Reshaping a helical minibinder against an IDEAL domain-containing protein

The binder covered a patch of strands and loops on an IDEAL domain-containing protein from Paenibacillaceae. The strands displayed three arginines, a lysine and a tryptophan, while the neighbouring loops offered two histidines, a tyrosine and exposed backbone groups.

Target sequence: MNSIVTCKCIGNYGHAITKGKSYEVIESSEGKFRISGDHGRRVWISKAYFIEGNTEVPILNNWKLDDDINDYELIEVTLTFTNKSRRWCLITTPEKLKTYFNERESDPPGIYLQHLIIVKTLTEDDIDRTLFFLDNQDELFTASKPLE

Starting sequence of the 93-residue binder: QEEVEEFPKELLEKLLELFEGSTKDIFDELVDYYKAYSNYDVEDVEDILEDAYDMLEYYGFENMSEEEREQFLENLLEMILDELEEIEEEQEE

The two are predicted to dock like this:
Amino acid sequence: MNSIVTCKCIGNYGHAITKGKSYEVIESSEGKFRISGDHGRRVWISKAYFIEGNTEVPILNNWKLDDDINDYELIEVTLTFTNKSRRWCLITTPEKLKTYFNERESDPPGIYLQHLIIVKTLTEDDIDRTLFFLDNQDELFTASKPLE
Amino acid sequence: QEEVEEFPKELLEKLLELFEGSTKDIFDELVDYYKAYSNYDVEDVEDILEDAYDMLEYYGFENMSEEEREQFLENLLEMILDELEEIEEEQEE
């Protein structure tokens, strides 16, 4: 009886594995599983990219900006996942961060911001590609917090 | 125990000389280089090379800049080396 594992992270193996898909373990070594990938080839992939068993893994479904990008430097984002759960994060750009600091008069001269994601531009394409990339690398949950 | 191979610097240099090369050109060089590795099961080597081909296509190697290609090829060759080491460990039972 072969074990089943579920992909939670694709790493550099986007050609071979899909987040949320389950795979039969063909062989196992100290740190890797050998599976038959989406492309039909056997491949050795780090155990760290998987969860044991046929496990449901929430996957980013869509996102929505909650603030007008013209009015705010730090933009709130609502993230919705395939299991219907919602999470929240902040998004900004290097240019907006510069503006944010230049317009602040008060102490302290630094800030601590949890759940801030920095993108090159606030275009739909840059945001979309960034958020889905982070999700595929199993980093989006760390970069966000649950909504009540 | 003993490593299977060291990083194939000469292969990387040859692949980088294929600056305008297609995915097929890169794949053909990989096949030629690893064809001499008769110590491994043919099916295992075939899986490794076909996986590499699919990786090249998936990540759009032909659309990469020269700098992106260099980094990608280094990672690809390290992946192949890691795969060969895993196979050798399985064969040493």
């Amino acid at each position: 009886m072969n074990s089943i594992v579920t992909c939670k992270c694709i790493g550099n193996y986007g050609h071979a594995i899909t987040k949320g898909k389950s795979y039969e373990v063909i062989e196992s070594s100290e740190g890797k599983f050998r599976i038959s990938g989406d492309h039909g080839r056997r491949v050795w992939i780090s155990k760290a990219y998987f969860i044991e068993g046929n496990t449901e893994v929430p996957i980013l479904n869509n996102w929505k900006l909650d603030d007008d990008i013209n009015d705010y430097e730090l933009i709130e984002v609502t993230l919705t996942f395939t299991n219907k759960s919602r999470r929240w994060c902040l998004i900004t750009t290097p240019e907006k961060l510069k503006t944010y600091f230049n317009e602040r008069e008060s102490d302290p001269p630094g800030i601590y911001l949890q759940h801030l994601i920095i993108v090159k531009t606030l275009t739909e394409d840059d945001i979309d590609r960034t958020l889905f990339f982070l999700d595929n690398q199993d980093e989006l949950f760390t970069a966000s917090k649950p909504l009540e | 125990q003993e490593e299977v191979e060291e990083f194939p610097k000469e292969l990387l240099e040859k692949l980088l000389e294929l600056f305008e090369g297609s995915t097929k050109d890169i794949f053909d060089e990989l096949v030629d280089y690893y064809k001499a590795y008769s110590n491994y099961d043919v099916e295992d080597v075939e899986d490794i090379l076909e996986d590499a081909y699919d990786m090249l296509e998936y990540y759009g190697f032909e659309n990469m800049s020269e700098e992106e290609r260099e980094q990608f090829l280094e990672n690809l060759l390290e992946m192949i080396l890691d795969e060969l080491e895993e196979i050798e460990e399985e064969q040493e039972e």

The binder met this surface with two helices. Helix 3 ran past target R34, R41 and R42 to the loops bearing H39 and G11 through H15. Helix 4 reached from target Y13 to W44 and K32. All structures and binding outcomes described here were computed, not measured. Each new design was built from and compared with the best so far, called the working design.

The first design carried D54Q+Y58Q in helix 3. Binder D54 had rested against target H39, and Y58 had lain over target G14 and H15, hydrogen bonding to the G14 backbone. With these mutations, predicted affinity fell sharply, and the binder could not be placed reliably on the target. Losing the aromatic cover over the loop may have been costly, as may losing the charge at 54.

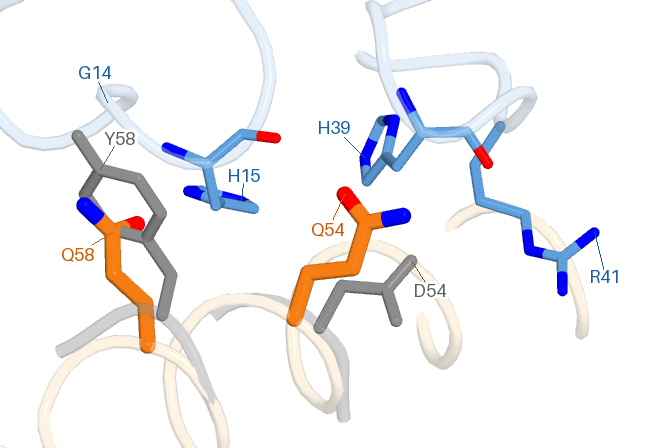
Binder mutations D54Q+Y58Q, overlaid on the earlier pose near target G14, H15 and H39, with old side chains gray, new ones orange and target residues blue. The close-ups each come from a single predicted structure, whose polar contacts are dashed; the text goes by what most predictions agree on, which may be fewer bonds.

D51E+I87V changed one residue in each helix. Binder D51 had hydrogen bonded to target H15 and H39 and touched V43, whereas I87 only grazed target W44. In the model, the pair appeared to leave the binder much worse at binding, with no dependable pose. Glutamate keeps the charge of aspartate but reaches farther, perhaps too far for the space beside the histidines.

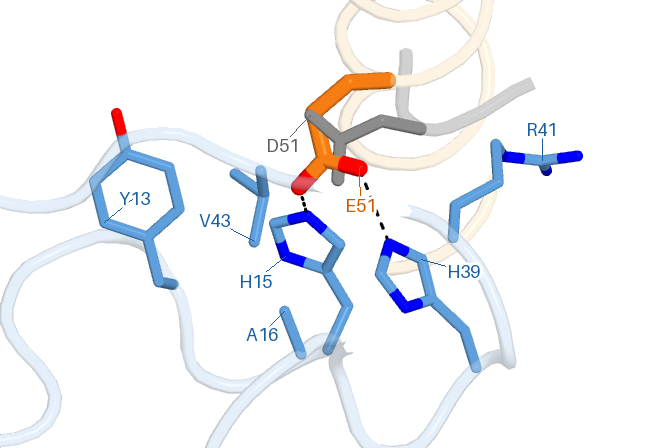
Binder D51E near target H15, H39 and V43.

D47S+D51Y+M55F altered three successive turns of helix 3. Binder D47 had formed a salt bridge with target R42, D51 had bonded to both histidines, and M55 had leaned on target H15. Predicted engagement of the target waned greatly, and no clear arrangement emerged. Serine could not replace the charge pair, and two new rings may have crowded the histidines.

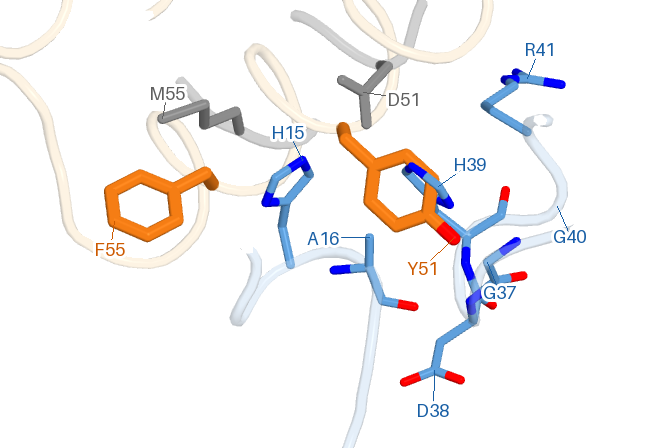
Binder D51Y+M55F, overlaid on the earlier pose near target H15, H39 and R41.

In E43V+E50D+Y59K, the replaced binder residues were E43, which brushed target R42; E50, which formed a salt bridge with target R41; and Y59, which hydrogen bonded to the backbone of target N12 and G14. This variant was probably a far weaker binder than the working design, and its position was uncertain. A flexible lysine would be a poor stand-in for a hydroxyl held on a rigid ring, and the shorter acid at 50 may have fallen short of R41.

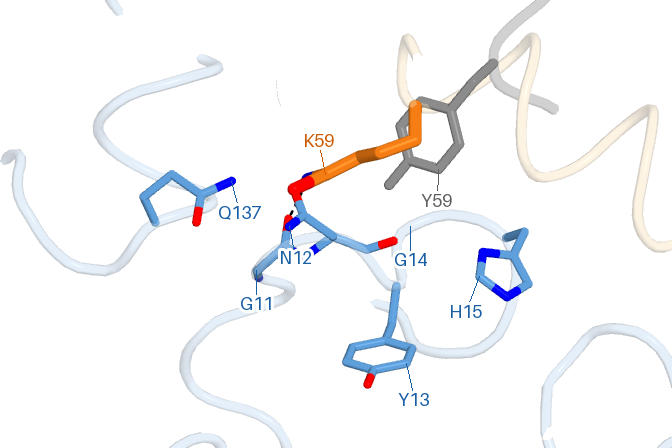
Binder Y59K beside target N12, Y13 and G14.

Next came E50F+D51S+N75T. Binder E50 had paired with target R41 and D51 with the two histidines, while N75, in helix 4, had no consistent contact. As modelled, the combination enhanced binding, and it became the working design. F50 lay against R41, giving up the salt bridge. S51 kept a hydrogen bond to H39 and touched R41, and T75 met target N12. Binder M79 also reached N12 and E83 reached target V43, although Y58 lost its backbone hydrogen bond. An aromatic face suits arginine's flat guanidinium group, and the small serine may have let the helices settle closer, but no single mutation could be credited.

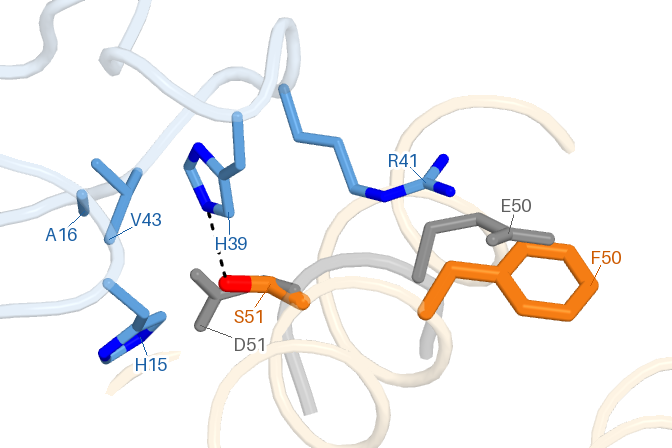
Binder E50F+D51S near target H15, H39 and R41.

D47Y+F50D+Y59I followed. Binder D47 now formed salt bridges with both target R34 and R42, F50 covered R41, and Y59 bonded to the loop backbone at N12 and G14. The predicted verdict was a large loss, without a trustworthy pose. Although an acid returned to position 50, another left 47, and isoleucine has no side-chain group that can hydrogen bond to the loop.

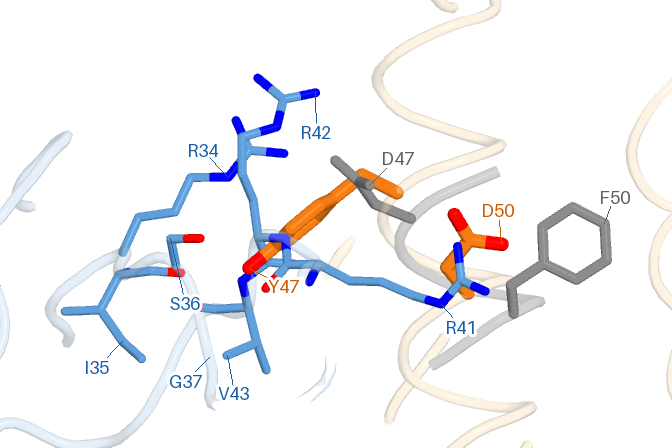
Binder D47Y+F50D, overlaid on the earlier pose near target R34, R41 and R42.

Y59K+E86Q replaced the binder tyrosine at the N12 loop and a helix 4 glutamate that hydrogen bonded to target S29 and touched W44. Computed affinity dropped steeply, leaving the placement unresolved. Glutamine can still form hydrogen bonds, which made the tyrosine a plausible source of the loss, though both mutations also made the binder less negative opposite a basic surface.

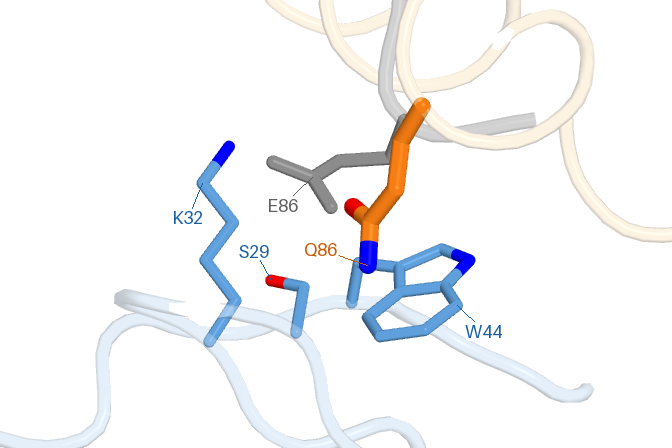
Binder E86Q, overlaid on the earlier pose near target S29, K32 and W44.

D82E+E86L lay entirely in helix 4. Binder D82 had only just reached target K32, and E86 had contacted S29 and W44. In the model, this pair made the binder better at binding, and it was carried forward. E82 formed a salt bridge with K32, and L86 nestled against K32 and W44. The S29 hydrogen bond was gone, as was the contact of binder M79 with target N12. The mutations probably complemented each other, the longer acid reaching the lysine's charge while leucine covered its hydrocarbon stem and the tryptophan ring.

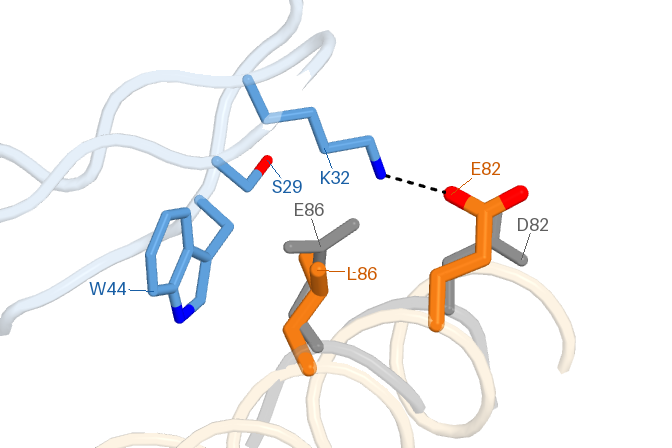
Binder D82E+E86L near target S29, K32 and W44.

D47Y+E83I+E90V exchanged three binder acids. D47 had touched target R41 and paired with R42. E83 had lain against target V43 and W44 and hydrogen bonded to the W44 backbone, while E90 sat near the like charge of target E27. Predicted engagement weakened markedly, and no convincing complex formed. Any relief of repulsion at 90 was apparently outweighed, perhaps by the missing salt bridge and backbone bond.

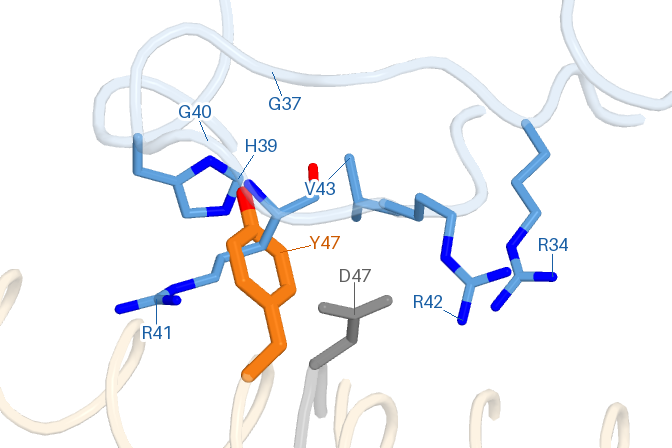
Binder D47Y, overlaid on the earlier pose near target R34, R41 and R42.

D47N+L86Y changed the binder's partner for target R42 and the leucine resting on K32 and W44. The result was probably a much weaker binder than the working design. N47 hydrogen bonded to the R42 backbone but had no salt bridge. Y86 kept the leucine's contacts and added a hydrogen bond to target S29. Because asparagine is nearly the size of aspartate, the result suggested that charge mattered at 47, although the bulkier tyrosine may have carried a cost that its contacts did not reveal.

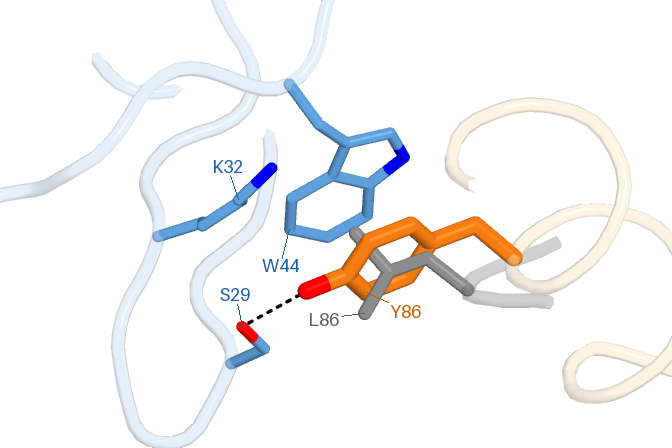
Binder L86Y near target S29, K32 and W44.

In F50I+D54T+M79L, binder F50 had covered target R41, D54 had touched H15 and H39, and M79 had rested on Y13. The modelled combination severely impaired binding and gave no settled pose. It removed both a flat ring and an acid, and put two β-branched residues into helix 3, where they may have fitted poorly.

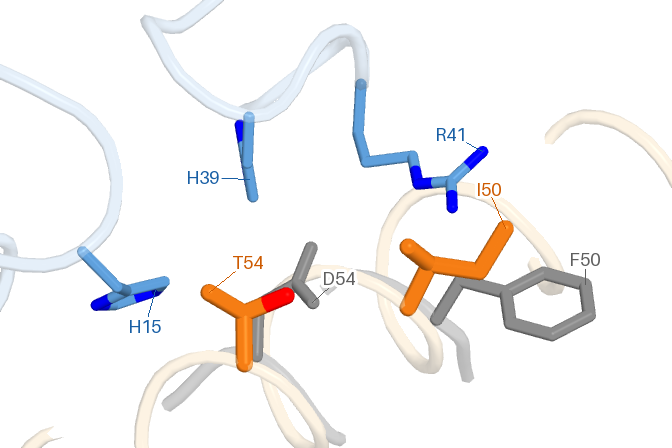
Binder F50I+D54T, overlaid on the earlier pose near target H15, H39 and R41.

F50Y+D54N made smaller changes to the binder residues facing target R41 and the histidines, adding a hydroxyl to one and turning the other's acid into an amide. The prediction was a heavy loss, with the binder's location in doubt. As with glutamine and threonine earlier, position 54 had become neutral, hinting that its charge was useful, but the hydroxyl at 50 could also have been responsible.

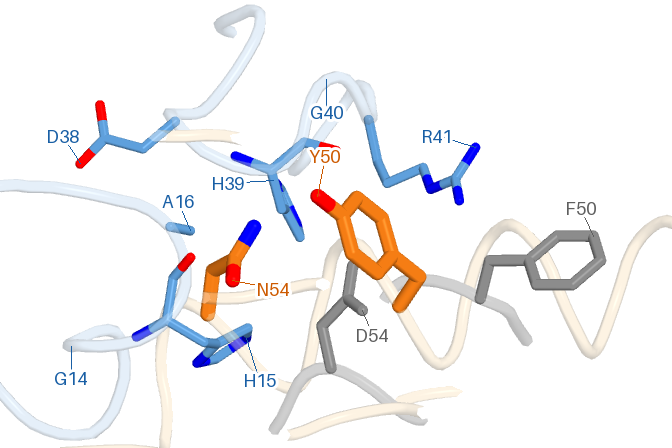
Binder F50Y+D54N, overlaid on the earlier pose near target H15, H39 and R41.

M55L+Y58L+M79F altered three binder residues along one target loop, where M55 had touched H15, Y58 had covered G14 and H15, and M79 had met Y13. Expected affinity fell a long way, and no reliable pose was found. All the replacements could supply nonpolar surface, so shape probably mattered here, perhaps especially the flat ring at 58.

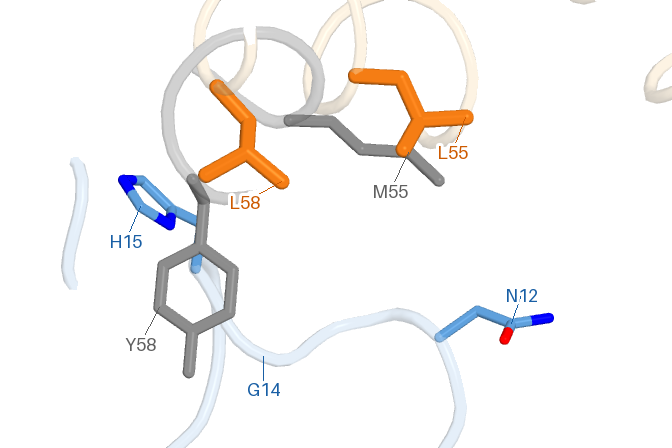
Binder M55L+Y58L near target N12, G14 and H15.

In S51T+E83L+E90Y, binder S51 had hydrogen bonded to target H39, E83 had bonded to the W44 backbone, and E90 had faced E27. The model showed a binder that was far worse at binding and could not be positioned with confidence. Leucine, like isoleucine before it, could not make the backbone bond at 83, and threonine's extra methyl group may have crowded position 51.

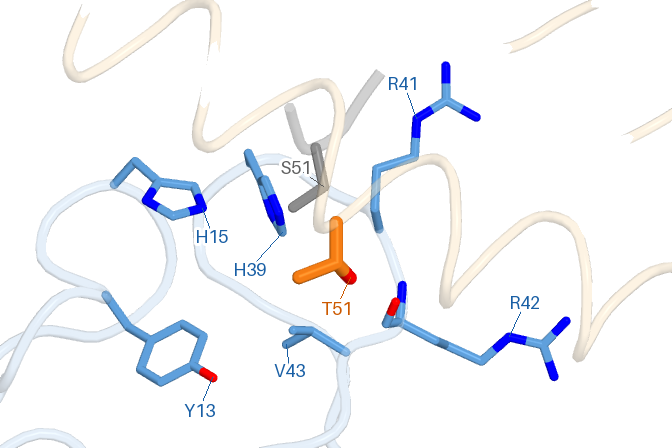
Binder S51T near target H15, H39 and R41.

Y59K+E83D+L86I replaced the binder residues bonded to the backbone of target N12, G14 and W44, along with the leucine on K32 and W44. Predicted engagement declined sharply, without a well-defined complex. Aspartate may have been too short to reach the W44 backbone, but Y59K had also appeared in two earlier losses, so neither helix 4 mutation could be judged alone.

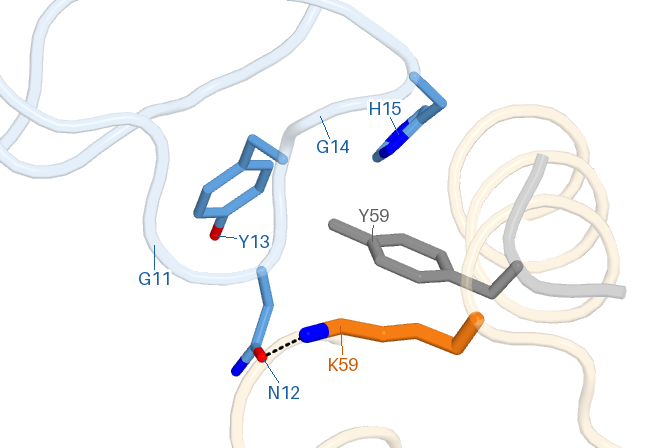
Binder Y59K beside target N12, Y13 and G14.

D54E+M79I+E90K changed the binder residues next to the target histidines, Y13 and E27, respectively. This variant was predicted to be a stronger binder than the working design and replaced it. E54 retained its charge and both histidine contacts, and I79 still lay on Y13. K90 hydrogen bonded to the backbone of target S28 and rested against W44, and the like-charge pairing with E27 disappeared. The new contacts made K90 a plausible contributor, although the three mutations were never separated.

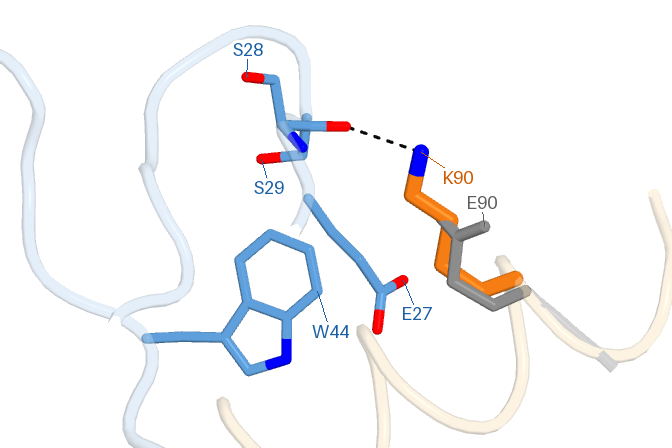
Binder E90K near target E27, S28 and W44.

This was the best design overall. It carried E50F+D51S+D54E+N75T+M79I+D82E+E86L+E90K and was predicted to bind far better than the starting design, with a confidently modelled interface.

Final sequence: QEEVEEFPKELLEKLLELFEGSTKDIFDELVDYYKAYSNYDVEDVEDILFSAYEMLEYYGFENMSEEEREQFLETLLEIILEELELIEEKQEE

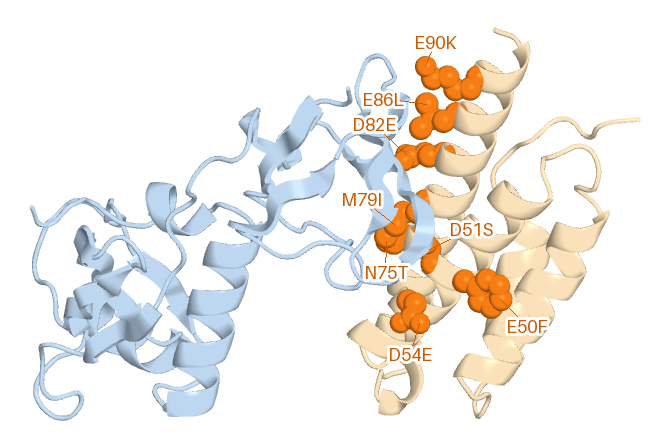
The final complex, with the target pale blue, the binder pale orange and side chains that differ from the start as orange spheres.

Since every design changed several residues, preferences at single positions remained inferences. On helix 3, the predictions favored acids at binder 44 and 47 for the target arginines, phenylalanine at 50 against R41, and a small serine at 51 bonding to H39. They favored an acid at 54 beside the histidines, methionine at 55, and tyrosines at 58 and 59 to cover the target loop and bond to its backbone. On helix 4, they favored isoleucine at 79 on target Y13, glutamate at 82 for K32, glutamate at 83 for the W44 backbone, leucine at 86 against K32 and W44, and lysine at 90 near S28 and E27. The changes to avoid, by these predictions, were neutralizing 47 or 54, putting anything larger than the original aspartate or even threonine at 51, replacing either tyrosine, and making 83 shorter or nonpolar.